A protein surface that mixes charged side chains with greasy ones poses an awkward problem: a binder must cover the nonpolar parts while finding partners, or leaving water, for the polar ones. The surface here belonged to a bacterial DUF1653 domain-containing protein, and the binder was an antibody Fv. All binding outcomes below are estimates from computed structures, and neither structures nor outcomes were measured.

Target: MLKAGTYQHFKGNLYQVLHLARHSETEEYLVVYHPQANPTDIWVRPLSMFDETITREGKTFKRFTFIE

Starting antibody: VH: QVKLQQSGAEFVKAGASVKLSCKTSGYTFTDLVIHWVKQSPGQGLEWIGEIDPESDTINYNQKFKGKATLTVDKSSSTAYMHLNSLTSEDSAVYYCTSRFNNIWSWGQGTTVTVSS VL: DIELTQSPLSLPVSLGDQASISCTSSQSLSPKILKYTFHWYLQKPGQSPKLLIYTGSNRASGVPDRFSGSGSGTDFTLKISRVEAADLGIYFCSQLLNGLLTFGGGTKLEIK

Backbone model:
Amino acid sequence: MLKAGTYQHFKGNLYQVLHLARHSETEEYLVVYHPQANPTDIWVRPLSMFDETITREGKTFKRFTFIE
Amino acid sequence: QVKLQQSGAEFVKAGASVKLSCKTSGYTFTDLVIHWVKQSPGQGLEWIGEIDPESDTINYNQKFKGKATLTVDKSSSTAYMHLNSLTSEDSAVYYCTSRFNNIWSWGQGTTVTVSS
Amino acid sequence: DIELTQSPLSLPVSLGDQASISCTSSQSLSPKILKYTFHWYLQKPGQSPKLLIYTGSNRASGVPDRFSGSGSGTDFTLKISRVEAADLGIYFCSQLLNGLLTFGGGTKLEIK
């Protein structure tokens, strides 16, 4: 389950996750979030892409890391 | 581990321009954000700006808008900083630095000396 | 505006002393977020800054355990339990928040 709260993108910027939403037609889960610095700039992203573990050059890391 | 290799020292006259380079290796260039930092003699560190090679997004410290121009060359995994209209106050060591998983790696610095 | 207020500016010590350096963030975000974005560096003479402590309290690779970082609210402290000659130089705190990379004014650790 994805926690609502503050996340850090692997490039360093902070984001606030507000909700986990379900697309009414496709039933895909979407993460509703905004940049920490701009609360009115609301974005959505598929859960699978938001919660992704990335492998680069033999290293694994999270695209977004939960802080609190 | 990310490594950053900077270009050599620059000795230039006031009014001229200089272009500094920062070649990265050891990690995927487009996953990095390259920051530039100024250190004047006996002074602290001043953030100049950052560039994201994936999106070409650039953020400048307001103090350095008009002075510095940041660019990248993806094919050579190299970031550049162009400084224009140099004065003696631009004499400093300039660093590039980048973050991966909260680990910051720094280039060795490039000294720019501006003569009148 | 994000400001990091670092103290002292100069810290004269004898080898073997304990040293303590403070840095205060001007931001009013939660203590956990402030700590997570907070780092310490050492710059030895003639060298680039080297990361010592990341995320407020984690030592970077190769940093001896006599270095420790801690934070409480907006206040952050770097301690060196027994100063060695290799520890001399200028210490900086740093924070990346809201797209801005900020540095403290530096603390010169030097021999009395």

Numbering runs sequentially along each chain. Antibody residues are labelled heavy or light, and the others are the target's. Each design was compared with the parent, the best design up to that point.

The first design put phenylalanine in place of heavy Glu54, which formed a salt bridge with the target's Lys11, and methionine in place of light Leu97, which grazed Leu14. It was a poorer predicted binder. Both new side chains only brushed those partners, and heavy Thr28 lost its hydrogen bonds to Glu57. Neither substitution can be blamed alone.

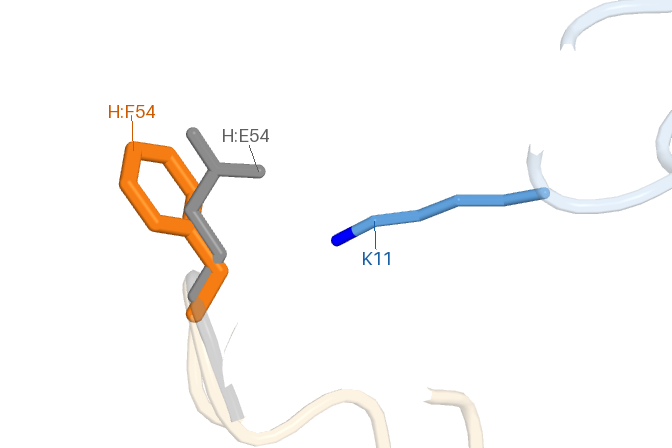
Phenylalanine in place of heavy Glu54 near Lys11, with the old side chain gray, the new one orange and the target blue. Throughout, dashed lines are the polar contacts of just the one model drawn; some don't hold up in repeat predictions, and the text doesn't count them.

Next came leucine in place of light Thr37, a CDR-L1 residue at the fringe of Leu14. This was predicted to strengthen binding, and the design became the parent. The leucine settled against Leu14, probably because its longer, nonpolar side chain covered surface that threonine could hardly reach.

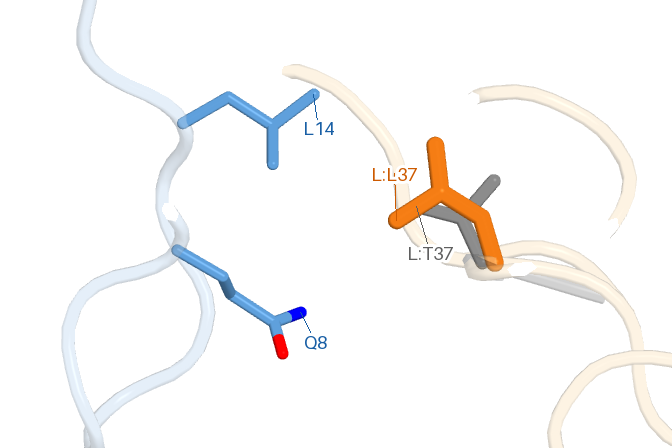
Leucine in place of light Thr37, with Gln8 and Leu14.

Aspartate in place of heavy Glu54 shortened the acid that paired with Lys11 in CDR-H2. The ranking was about the same, and the parent stayed. The salt bridge disappeared, as did the hydrogen bond from heavy Asn102 to Gln8, suggesting that neither was essential.

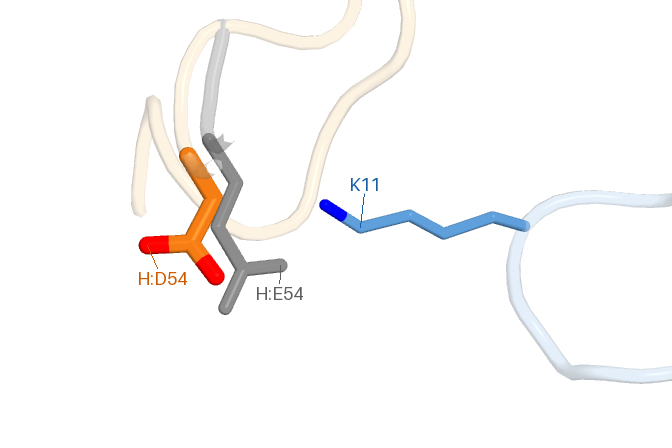
Aspartate in place of heavy Glu54, with Lys11.

Light Leu97, in CDR-L3, lightly touched Leu14 and Gln36. With arginine in its place, the design ranked lower and was dropped. Arginine found no lasting partner, and heavy Tyr27 and Phe100 came away from Lys59. The leucine may have helped shape its loop, though the contacts leave the cause unclear.

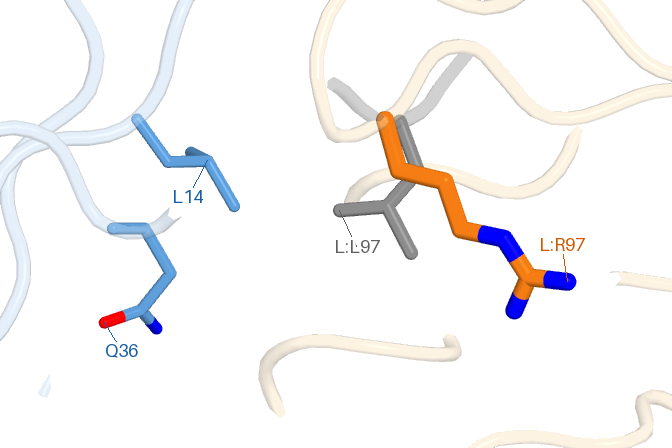
Arginine in place of light Leu97, with Leu14 and Gln36.

Leucine in place of light Ala60 altered a CDR-L2 position with no steady hold on the target. Predicted binding hardly moved, and the parent was retained. Leucine was equally out of reach.

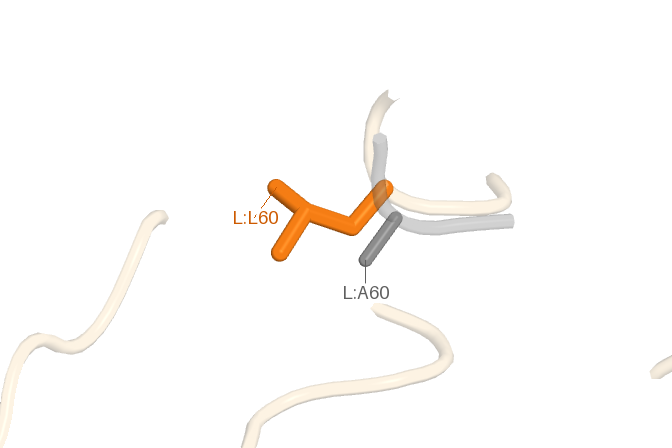
Leucine in place of light Ala60, with no target residue near enough to draw.

Another design put aspartate in place of heavy Leu32, which skimmed Lys11 from CDR-H1. It ranked level with the parent and was set aside. The aspartate formed a salt bridge with Arg56, but heavy Asp31 left Phe10 and heavy Thr28 lost a hydrogen bond to Glu57, so gains and losses may have cancelled.

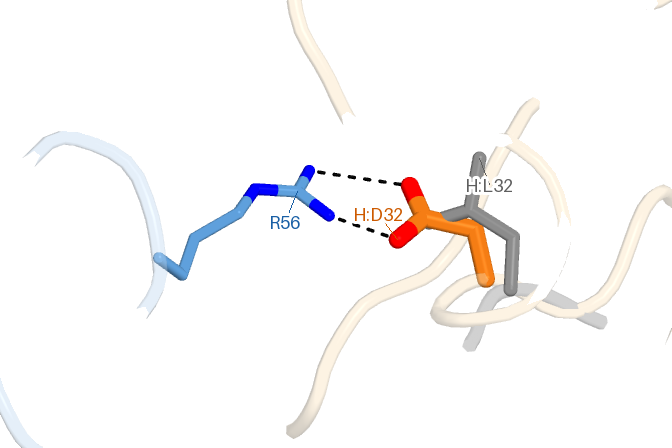
Aspartate in place of heavy Leu32, with Arg56.

Light Asn98 hydrogen-bonded to Gln36 and rested on Ala37. Proline in its place was predicted to weaken binding and was not kept. The proline lay against Leu14 instead. Losing the amide and constraining the CDR-L3 backbone could both have contributed.

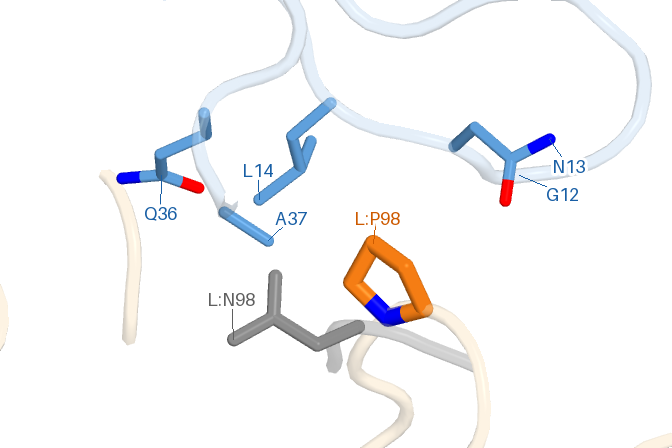
Proline in place of light Asn98, with Gly12, Asn13, Leu14, Gln36 and Ala37.

Proline was also tried in place of heavy Phe100, whose ring lay against Lys59 and Phe61. The result was a poorer predicted binder, leaving the parent unchanged. Proline kept no steady contact, presumably being too short to cover that patch, and it may also have distorted CDR-H3.

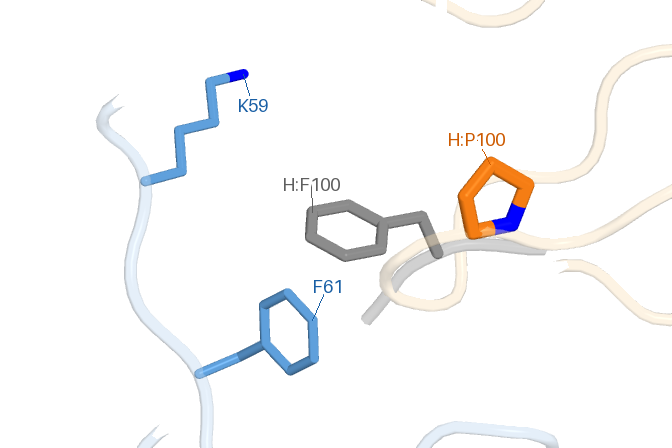
Proline in place of heavy Phe100, with Lys59 and Phe61.

Glutamine in place of heavy Asn102 lengthened an amide that hydrogen-bonded to Gln8. It made no clear difference to the ranking and was not adopted. The bond survived, so either length apparently fitted.

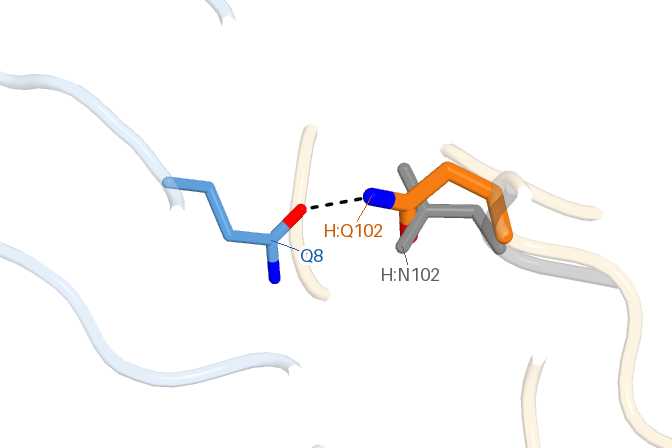
Glutamine in place of heavy Asn102, with Gln8.

The next design combined arginine in place of heavy Tyr27, which leaned on Lys59, with phenylalanine in place of light Leu29, which brushed Gln36. It was a comparable predicted binder, and the parent stood. Arginine brought positive charge close to Lys59, while phenylalanine made fuller contact with Gln36. A penalty may have offset a gain, but the substitutions were not tested separately.

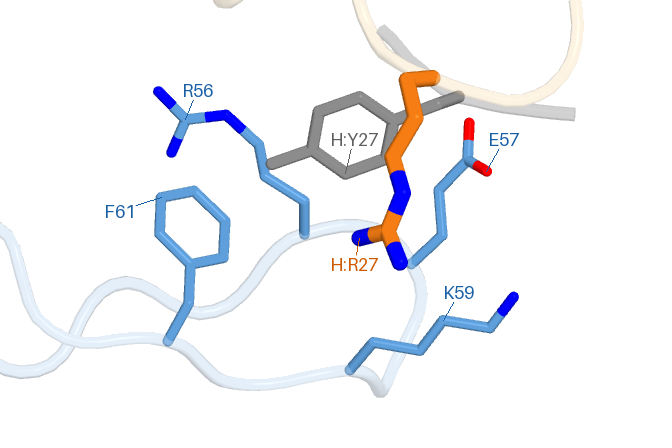
Arginine in place of heavy Tyr27, with Arg56, Glu57, Lys59 and Phe61.

Serine in place of heavy Thr28 removed a methyl group from a residue hydrogen-bonded to Glu57. The design ranked alongside the parent without replacing it. Serine lost the bond, which evidently counted for little, perhaps because water could take over.

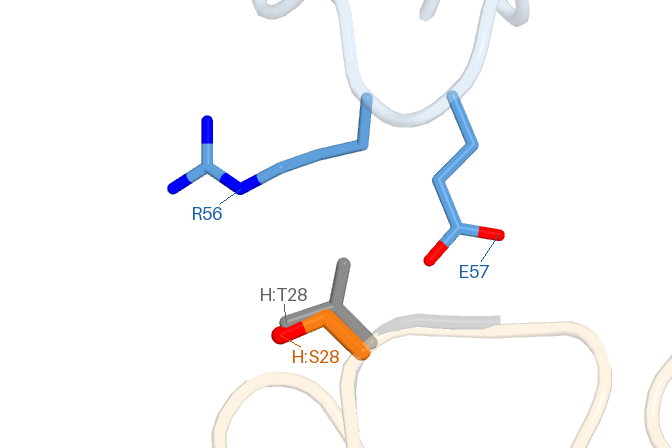
Serine in place of heavy Thr28, with Arg56 and Glu57.

Heavy Arg99, in CDR-H3, hydrogen-bonded to Gln8 and the backbone of Phe10. Phenylalanine in its place gave a better predicted binder and a new parent. The ring lay over Lys11 and Gly12, heavy Phe100 reached Phe10 while leaving Lys59, and heavy Asn101 formed a backbone-to-backbone hydrogen bond with Phe10. Glycine leaves room for a flat ring, and removing a positive charge near Lys11 may also have helped.

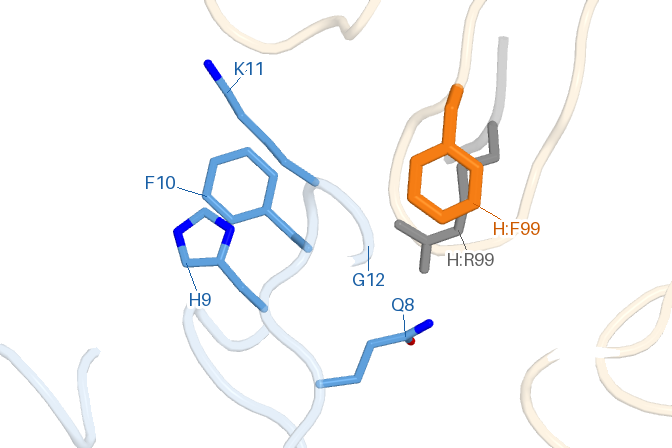
Phenylalanine in place of heavy Arg99, with Gln8, His9, Phe10, Lys11 and Gly12.

Leucine in place of heavy Phe100, now touching Phe10 and Phe61, was paired with tryptophan in place of light Tyr36, which rested on Ile67. This design ranked higher, and both substitutions were carried forward. Leucine kept the old contacts and added Lys59, while heavy Tyr27 and Asn101 closed onto Phe61. Tryptophan spanned Thr65 and Ile67 and hydrogen-bonded to Gln8, as suits a broad ring bearing an NH. Either substitution, or both, could explain the gain.

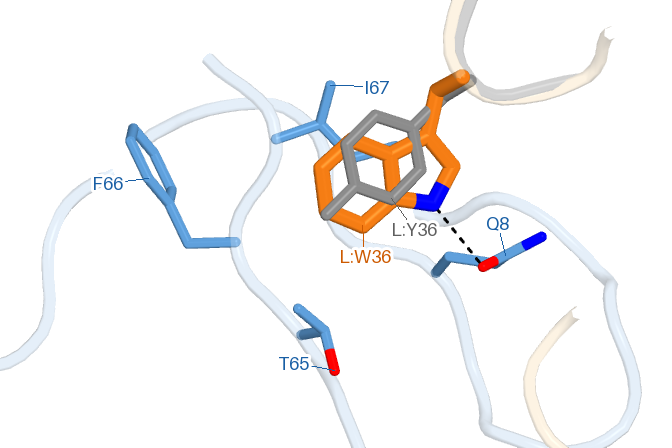
Tryptophan in place of light Tyr36, with Gln8, Thr65, Phe66 and Ile67.

Heavy Asp52 sat against Lys11 and formed a salt bridge with it. Asparagine in its place left predicted binding essentially unchanged and was not retained. The amide stayed against the lysine and hydrogen-bonded to it, so a neutral partner seemed sufficient.

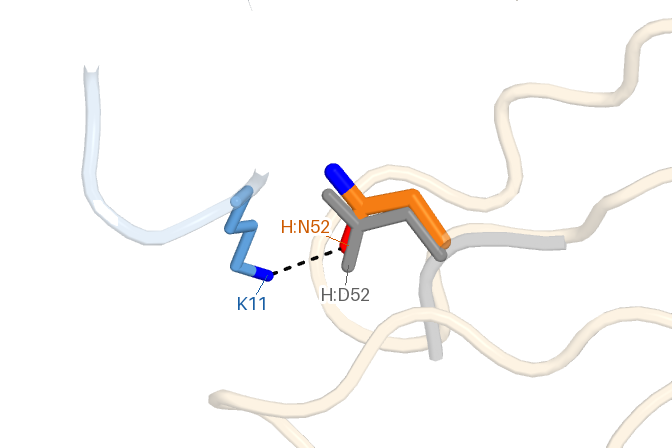
Asparagine in place of heavy Asp52, with Lys11.

Valine in place of heavy Thr30 changed a residue whose backbone hydrogen-bonded to Lys11. The ranking held steady, as did the parent. The bond persisted, as expected for one that did not involve the side chain.

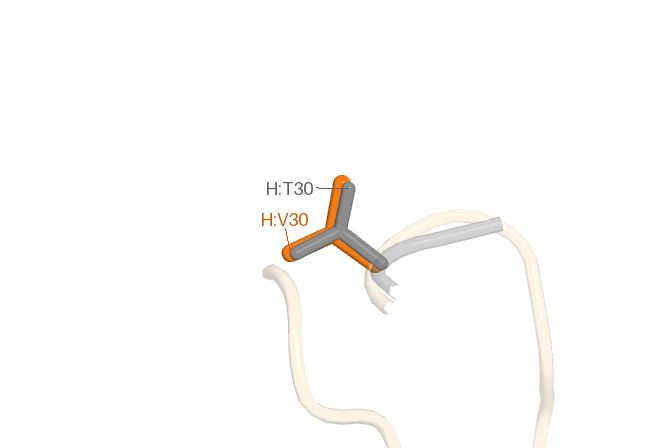
Valine in place of heavy Thr30, with no target residue near enough to draw.

Glycine in place of heavy Asp31, which touched Phe10 and formed a salt bridge with Arg56, came together with tyrosine in place of heavy Asp52, a partner of Lys11. The design was a far poorer predicted binder and was discarded. Glycine only grazed Phe10 and Lys11, while tyrosine lay along Lys11 and hydrogen-bonded to Asn13. The salt bridges at both positions were gone, but lost packing, a looser backbone or the ring's bulk could also have been responsible.

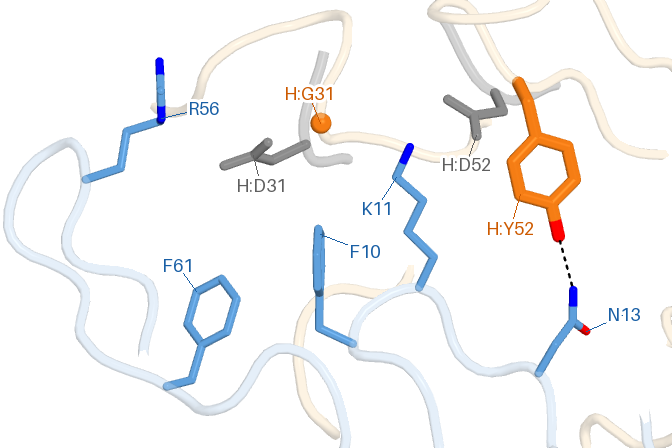
Glycine in place of heavy Asp31 and tyrosine in place of heavy Asp52, with Phe10, Lys11, Asn13, Arg56 and Phe61.

Asparagine in place of heavy Asp31 removed the charge facing Arg56 while preserving the shape that met Phe10. It ranked about even with the parent, which was kept. The salt bridge went but the Phe10 contact remained, suggesting that this charge alone was dispensable.

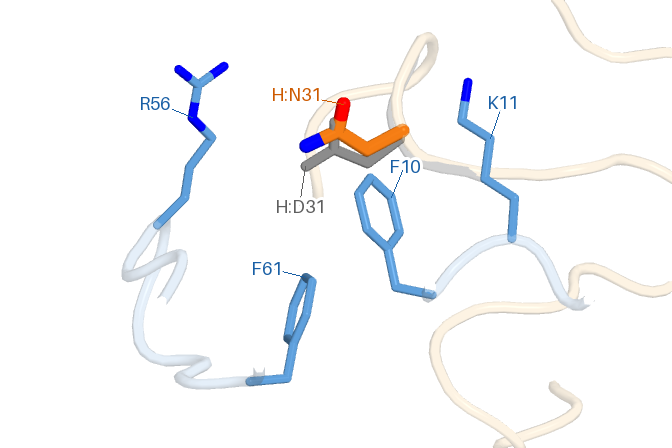
Asparagine in place of heavy Asp31, with Phe10, Lys11, Arg56 and Phe61.

The best design overall carried heavy Phe99 and Leu100 with light Trp36 and Leu37. It ranked far higher than the starting antibody, and its interface was predicted with confidence.

Final antibody: VH: QVKLQQSGAEFVKAGASVKLSCKTSGYTFTDLVIHWVKQSPGQGLEWIGEIDPESDTINYNQKFKGKATLTVDKSSSTAYMHLNSLTSEDSAVYYCTSFLNNIWSWGQGTTVTVSS VL: DIELTQSPLSLPVSLGDQASISCTSSQSLSPKILKWLFHWYLQKPGQSPKLLIYTGSNRASGVPDRFSGSGSGTDFTLKISRVEAADLGIYFCSQLLNGLLTFGGGTKLEIK

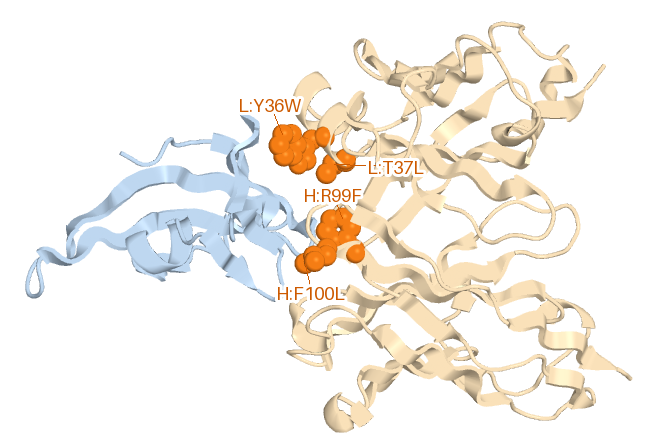
The final complex, with the target pale blue, the antibody pale orange and the substituted side chains as orange spheres.

For this target, the predictions favor close nonpolar cover from CDR-H3 and CDR-L1. That means an aromatic ring at heavy 99 over Lys11 and Gly12, and a leucine-like side chain at light 37 against Leu14. They also favor, as a pair, leucine at heavy 100 among Phe10, Lys59 and Phe61, and tryptophan at light 36 across Gln8, Thr65 and Ile67.

Around that core, small polar side chains suit heavy 31 and 52, facing Phe10, Arg56 and Lys11, and either amide suits heavy 102 beside Gln8. Individual salt bridges could be given up at little predicted cost, and adding one brought no clear gain. The changes to avoid are proline at heavy 100 or light 98, arginine at light 97, phenylalanine at heavy 54 combined with methionine at light 97, and especially glycine at heavy 31 combined with tyrosine at heavy 52.